User: The target is a DUF1508 domain-containing protein.

Target sequence: MKKYYVNKKAQANGDHEVHHENCIYLPSIDNRKYLGQFSSCKDAVREAKKDYSKANGCKTCSNECHTS

Starting antibody Fv: VH: QVQLVQSGAEVKKPGASVKVSCKASGYSIEYHIINWVRQAPGQGLEWMGWIRPETGYANYAQKVQGRVTMTADTSTSTAYMDLRSLRSDDTAVYYCARLVRYGDSLVIDVWGQGTTVTVSS VL: DIVMTQTPLSLSVTPGQPASISCKSSQSLVDSDYGLLLYWYLQKPGQPPQLLIYKASERFSGVPDRFSGSGSGTDFTLKISRVEAEDVGIYYCMQLANQKFTFGQGTKVEIK

In silico complex, binder last:
Amino acid sequence: MKKYYVNKKAQANGDHEVHHENCIYLPSIDNRKYLGQFSSCKDAVREAKKDYSKANGCKTCSNECHTS
Amino acid sequence: QVQLVQSGAEVKKPGASVKVSCKASGYSIEYHIINWVRQAPGQGLEWMGWIRPETGYANYAQKVQGRVTMTADTSTSTAYMDLRSLRSDDTAVYYCARLVRYGDSLVIDVWGQGTTVTVSS
Amino acid sequence: DIVMTQTPLSLSVTPGQPASISCKSSQSLVDSDYGLLLYWYLQKPGQPPQLLIYKASERFSGVPDRFSGSGSGTDFTLKISRVEAEDVGIYYCMQLANQKFTFGQGTKVEIK
Repeated sequence: MKKYYVNKKAQANGDHEVHHENCIYLPSIDNRKYLGQFSSCKDAVREAKKDYSKANGCKTCSNECHTS
Repeated sequence: QVQLVQSGAEVKKPGASVKVSCKASGYSIEYHIINWVRQAPGQGLEWMGWIRPETGYANYAQKVQGRVTMTADTSTSTAYMDLRSLRSDDTAVYYCARLVRYGDSLVIDVWGQGTTVTVSS
Repeated sequence: DIVMTQTPLSLSVTPGQPASISCKSSQSLVDSDYGLLLYWYLQKPGQPPQLLIYKASERFSGVPDRFSGSGSGTDFTLKISRVEAEDVGIYYCMQLANQKFTFGQGTKVEIK
């Protein structure tokens, strides 16, 4: 189980990246939204999509959930 | 202005430990990763690892894995690097350096002044 | 681990003349989210390193436009169009891959 967060700021393609707590790319405290604790990024991305339909896994820390 | 101020020079014998401190001012240390980088005399830069002070999570370079511990105390805005079982080839200047998001990239933007650690018998 | 190889390791330049430094990585530094994860640092004598270039080609704040970076996935170049006395020091390329950093060996630039 790891804590997951979604970046409040979209990338150029409109995606909002999902990161776990240990990711080097984790946004600053002010720029991330806490999603909960999950054992996989799949559940974290599902949760993030409640707020951001284009939520996407970070290539570095959540690659299995990275689609674009 | 953002500064990283490090503890003073250390002279150690082989087998001892050293703990270098890195105090941040001008920002809250919990917001950014701190890297540790060393430089042996006349040699290049060698990355040792980074710590996220907010969580205490650290990622170490393989060469120092098992001998180094990186910690942080957000209440004093200070990061620490503890290197154990010192050898003469650990003689180096040790730097702390801040990693920040800059645009859509990550950069190491601010470095401490360096701490000279000398290991001699 | 990714190996970063710089050439030359030492460079002696007449003031006002150009300088060029090569950095090659053993693996591609392209990141689909974050661009080219290649950096150039200058370490002036007696000072900590300072950032010159990020994303292979972007000048960091306050860096003079005589410094330029270029390159592709594994081959990168730093150019100084006209070397000045204040440019003396050791230049390092650096990469970020798999959440770890690696420096090149350094290139010492001095004025002849």

All structures and effects discussed here come from computation rather than experiment.

With residues numbered sequentially along each chain, what does VH T55N do?

Reply: VH T55N is expected to enhance affinity over the starting design. The threonine, in CDR-H2, has no consistent contact with the target, whereas asparagine forms a hydrogen bond to the backbone of target E21. Its amide reaches farther than the threonine hydroxyl, which probably lets it bridge the gap to this target loop. The mutation is kept, and this design becomes the running best.

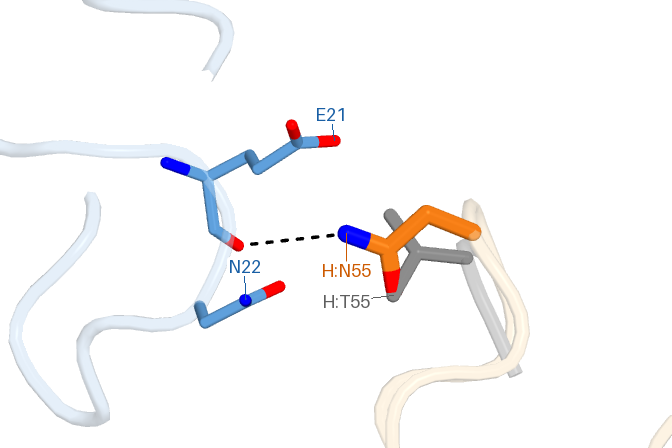
VH T55N beside target E21 and N22, with the old side chain in gray, the new one in orange and target residues in blue. In every panel, a dashed line is a polar contact in that particular model; the text counts only contacts that most of the models share.

User: How does VL Y34W fare?

Reply: It ranks far worse than the running best and is dropped. In CDR-L1, the tyrosine lies against target Y25 and hydrogen-bonds to target E17. Tryptophan keeps the contact with Y25 but loses the bond. The effect spreads to CDR-H3, where VH R101 loses its hydrogen bond to the target Y25 backbone and VH L106 comes away from target I24. The larger ring may shift how the whole Fv sits.

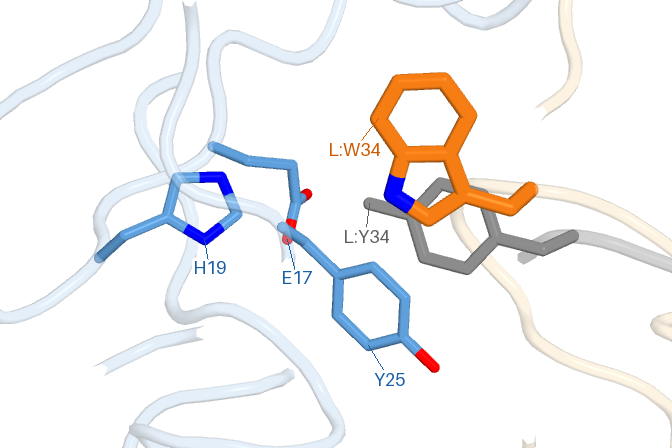
VL Y34W with target E17, H19 and Y25.

User: What about VL D31E?

Reply: The modelled interaction gets weaker, so aspartate stays. This CDR-L1 residue only grazes target Y25 and T60, and glutamate makes similarly faint contact with target K59 instead. Elsewhere, VL L37 settles against target Y25, while VH L106 loses target I24. Since the charge is unchanged, the extra length is the likely difficulty.

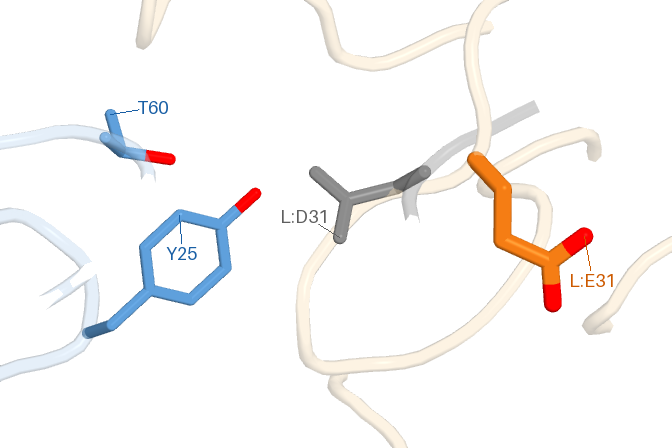
VL D31E near target Y25 and T60.

User: What happens with VH Y57F?

Reply: The design ranks about level with the running best. Either ring at this CDR-H2 position rests against target N22, which suggests that the tyrosine hydroxyl adds little. The mutation is not carried forward.

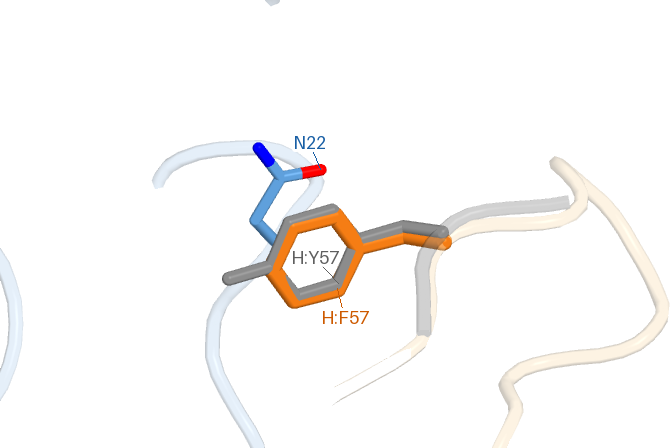
VH Y57F beside target N22.

User: And VL D33E?

Reply: It underperforms by a wide margin in silico and is discarded. The original aspartate, in CDR-L1, sits close to target E17, which is also negative. With glutamate, the complex cannot be modelled reliably, so there are no trustworthy new contacts to compare. A longer side chain might bring the like charges closer, but that is conjecture.

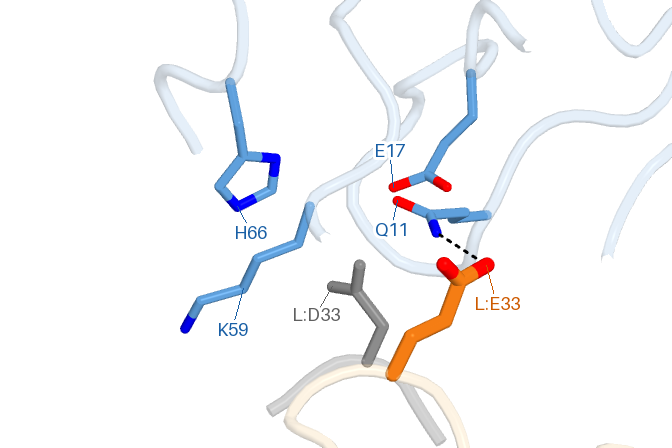
VL D33E with target Q11, E17, K59 and H66.

User: What is the effect of VL D31N?

Reply: VL D31N is expected to reduce affinity sharply, and the running best stands. Asparagine has nearly the shape of aspartate without the charge, yet the prediction no longer settles on a dependable placement for the Fv. The aspartate's slight contacts with target Y25 and T60 do not explain so large an effect. Taken with VL D31E, it hints that both length and charge matter, perhaps for the shape of CDR-L1.

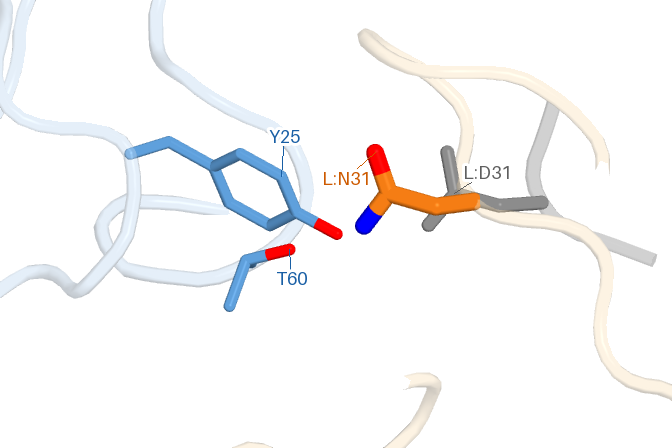
VL D31N laid onto the earlier design's pose, with target Y25 and T60.

User: How does VL D33N compare?

Reply: It ranks worse and is not kept. The neutral amide removes the like-charge pairing with target E17 and makes a hydrogen bond to target H66. Both changes look favorable, so the contacts do not account for the outcome. Relieving an apparent repulsion does not necessarily improve a design.

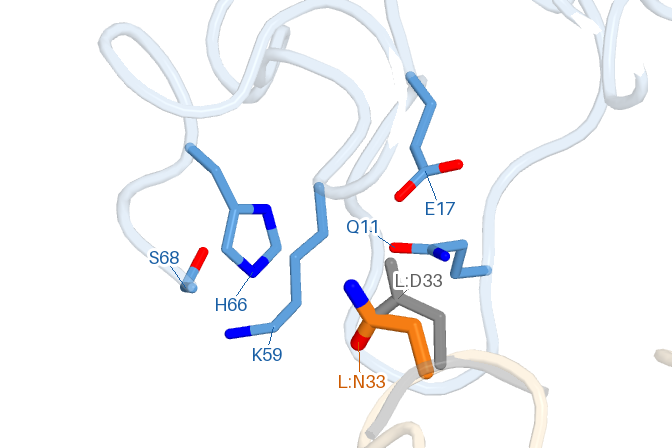
VL D33N among target Q11, E17, K59, H66 and S68.

User: What does VH Y31P do?

Reply: The modelled interaction gets much weaker, so tyrosine remains. Its ring, in CDR-H1, leans on target I29, while proline makes no lasting contact with the target. Proline also restricts the backbone and removes its amide hydrogen, so the cost may come from altering the loop more than from losing the ring.

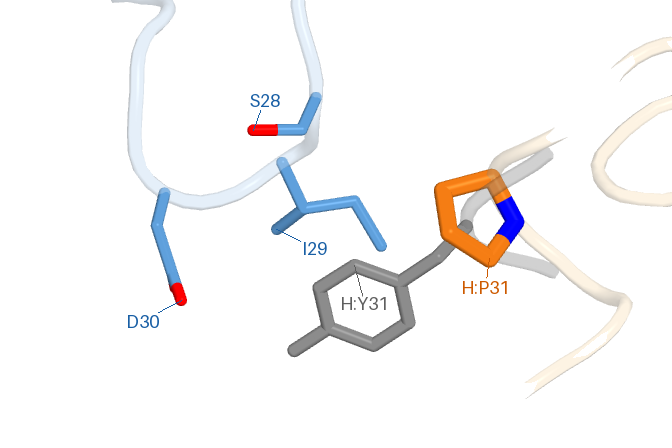
VH Y31P near target S28, I29 and D30.

User: What about VH E54Q?

Reply: This design ranks far below the running best and is set aside. The CDR-H2 glutamate forms a salt bridge with target R32 and touches target I29. Glutamine is similar in size but neutral, and its complex is too uncertain to interpret. The charge is probably what matters, especially as VH R52 also lies near target R32, and an acid could offset the repulsion between those arginines.

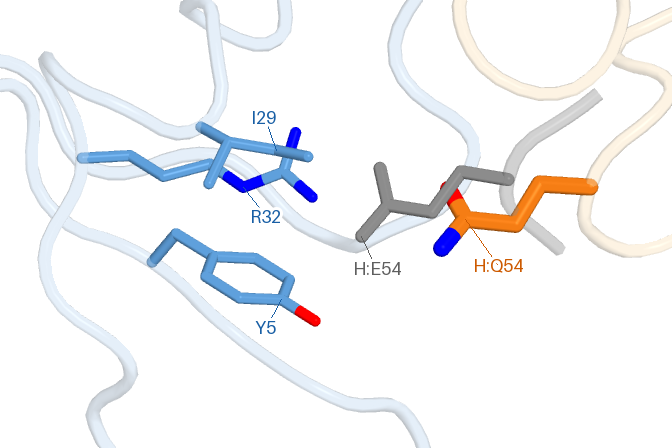
VH E54Q with target Y5, I29 and R32.

User: How does VL Y34I turn out?

Reply: It underperforms in silico, and tyrosine is retained. Isoleucine still meets target Y25, but its side chain cannot hydrogen-bond to target E17. New contacts fail to compensate: VL D33 touches target K59 and bonds to its backbone, and VL L37 reaches target Y25. Both replacements of VL Y34 keep the nonpolar contact and lose the polar one, suggesting that a ring of this size with a hydroxyl suits the site.

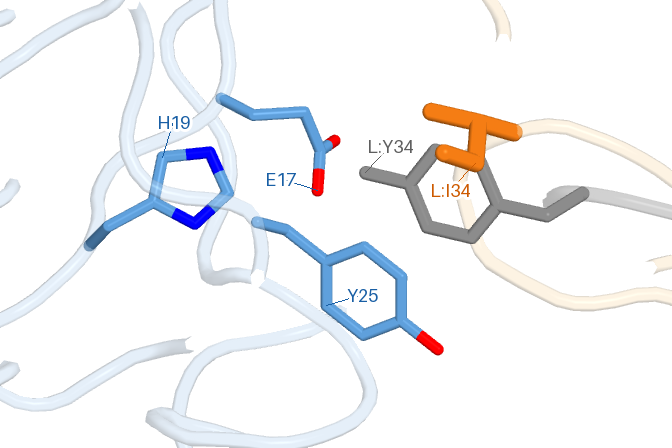
VL Y34I beside target E17, H19 and Y25.

User: And VL L36T?

Reply: Predicted affinity is essentially unchanged. Neither leucine nor the smaller, more polar threonine engages the target consistently from this CDR-L1 position, which may explain the tolerance. The running best keeps leucine.

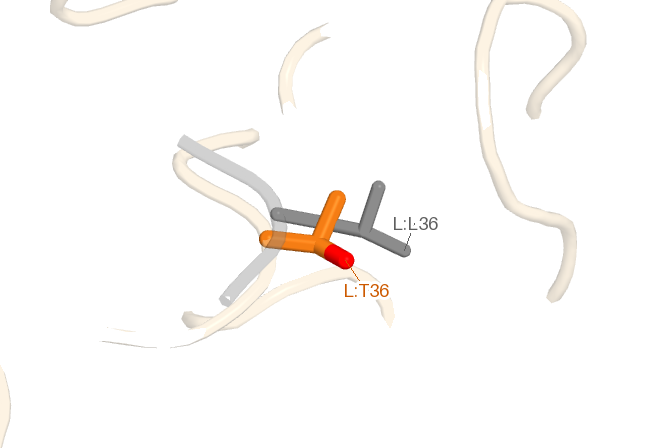
VL L36T, with no target residue close enough to be drawn.

User: What happens with VH R101Y?

Reply: It outperforms the running best in silico. Arginine at this CDR-H3 position hydrogen-bonds to the backbone of target Y25. Tyrosine preserves a bond to that backbone and also lies against target Y25 and P27, whose rings are good partners for an aromatic side chain. Elsewhere, VH D104 gains a salt bridge with target K9, and VL D33 gains a hydrogen bond to target Q11. The benefit plausibly reflects both the added packing and these indirect changes. VH T55N + VH R101Y becomes the running best.

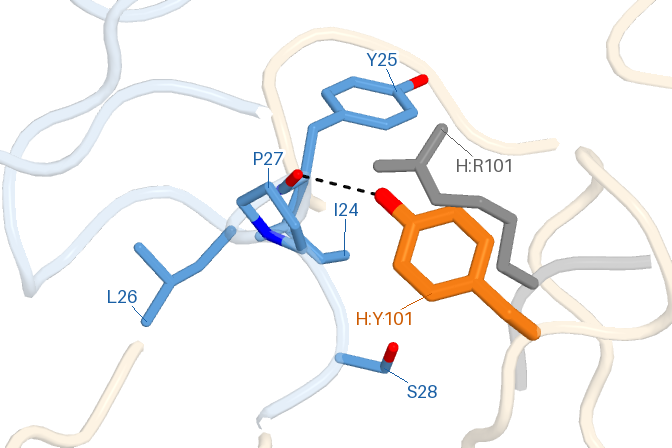
VH R101Y alongside target I24, Y25, L26, P27 and S28.

User: What is the effect of VL D33P?

Reply: It ranks about the same as the new running best and is not adopted. Proline stays against target Q11, giving up the hydrogen bond to it but also removing the negative charge near target E17. VL L37 gains contact with target Y25, while VH Y101 loses its packing against that residue. These changes may roughly cancel. In this background, at least, the position does not need an acid.

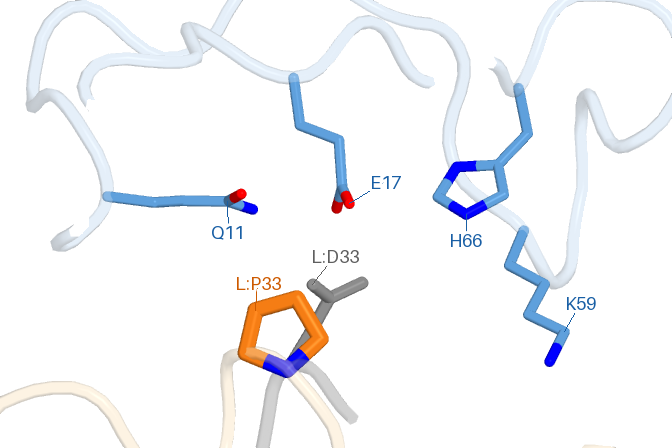
VL D33P near target Q11, E17, K59 and H66.

User: How does VH L99M fare?

Reply: The modelled interaction holds about steady, and leucine stays. At the base of CDR-H3, leucine and methionine both contact target I24. They are hydrophobic and similar in volume, so either seems able to cover this part of the isoleucine.

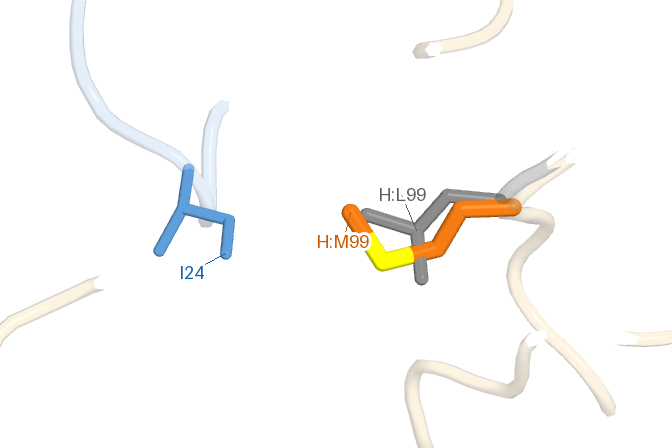
VH L99M beside target I24.

User: What about VH Y31E?

Reply: It performs on a par with the running best in silico and is not carried forward. Glutamate gives up the tyrosine's contact with target I29 and finds no regular partner. In addition, VH Y101 loses target P27, and the salt bridge between VH D104 and target K9 disappears. The contacts do not explain why this costs so little. Although the background differs, the result supports the idea that VH Y31P suffers mainly from proline's backbone constraints.

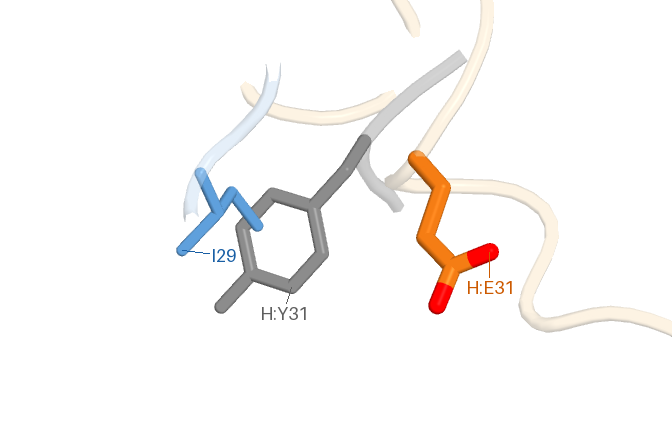
VH Y31E near target I29.

User: And VH W50Q?

Reply: VH W50Q is expected to reduce affinity, so tryptophan is kept. Its broad ring in CDR-H2 covers target I24, which glutamine only brushes. VH N55 trades its bond to the target E21 backbone for one to the side chain, VL L96 loses target Y25, and VL Q99 loses its bond to the target I24 backbone. A smaller, polar residue probably loosens the pocket around that isoleucine.

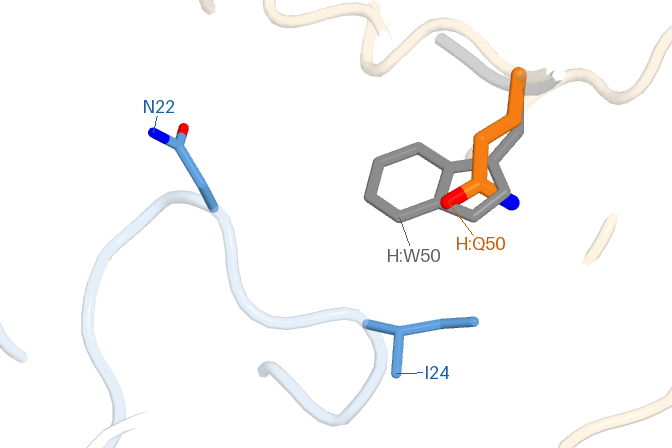
VH W50Q with target N22 and I24.

User: Which design is best overall?

Reply: VH T55N + VH R101Y, which ranks far better than the start and has a confidently predicted interface.

Its sequence is: VH: QVQLVQSGAEVKKPGASVKVSCKASGYSIEYHIINWVRQAPGQGLEWMGWIRPENGYANYAQKVQGRVTMTADTSTSTAYMDLRSLRSDDTAVYYCARLVYYGDSLVIDVWGQGTTVTVSS VL: DIVMTQTPLSLSVTPGQPASISCKSSQSLVDSDYGLLLYWYLQKPGQPPQLLIYKASERFSGVPDRFSGSGSGTDFTLKISRVEAEDVGIYYCMQLANQKFTFGQGTKVEIK

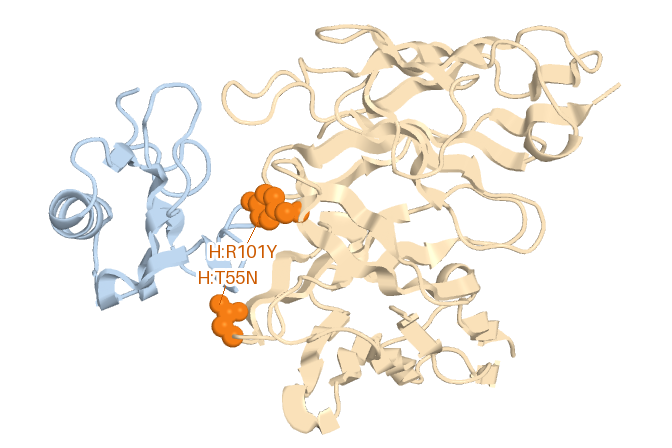
The whole final complex, with the target in pale blue, the binder in pale orange and the side chains of VH T55N + VH R101Y as orange spheres.

User: What does this target want from a binder?

Reply: The predictions favor a hydrophobic pocket around target I24, built from VH I33, W50, L99 and L106 together with VL L96, Q99 and F101. The large aromatic residue at VH 50 is preferred to glutamine, while VH 99 accepts leucine or methionine. Next to the pocket, they favor tyrosine at VH 101, against target Y25 and P27, and at VL 34, against target Y25. The bond from VL Y34 to target E17 is not seen in the final model, so shape may count there as much as the hydroxyl.

Polar contacts surround this core, many of them to the target's backbone. Asparagine is favored at VH 55, where the final model has it bonding to the target E21 backbone and to target N22. VH R52 bonds to the backbone of target E21 and C23, and VL Q99 to that of target I24, though neither is tested by mutation. VH 54 appears to need a negative charge facing target R32.

The predictions argue against neutralizing VH E54, placing proline at VH 31, swapping VL Y34 for tryptophan or isoleucine, and changing VL D31 or D33 to glutamate or asparagine, however conservative that looks. VH Y57F, VH Y31E, VL L36T and VL D33P are each tolerated, but bring no predicted gain.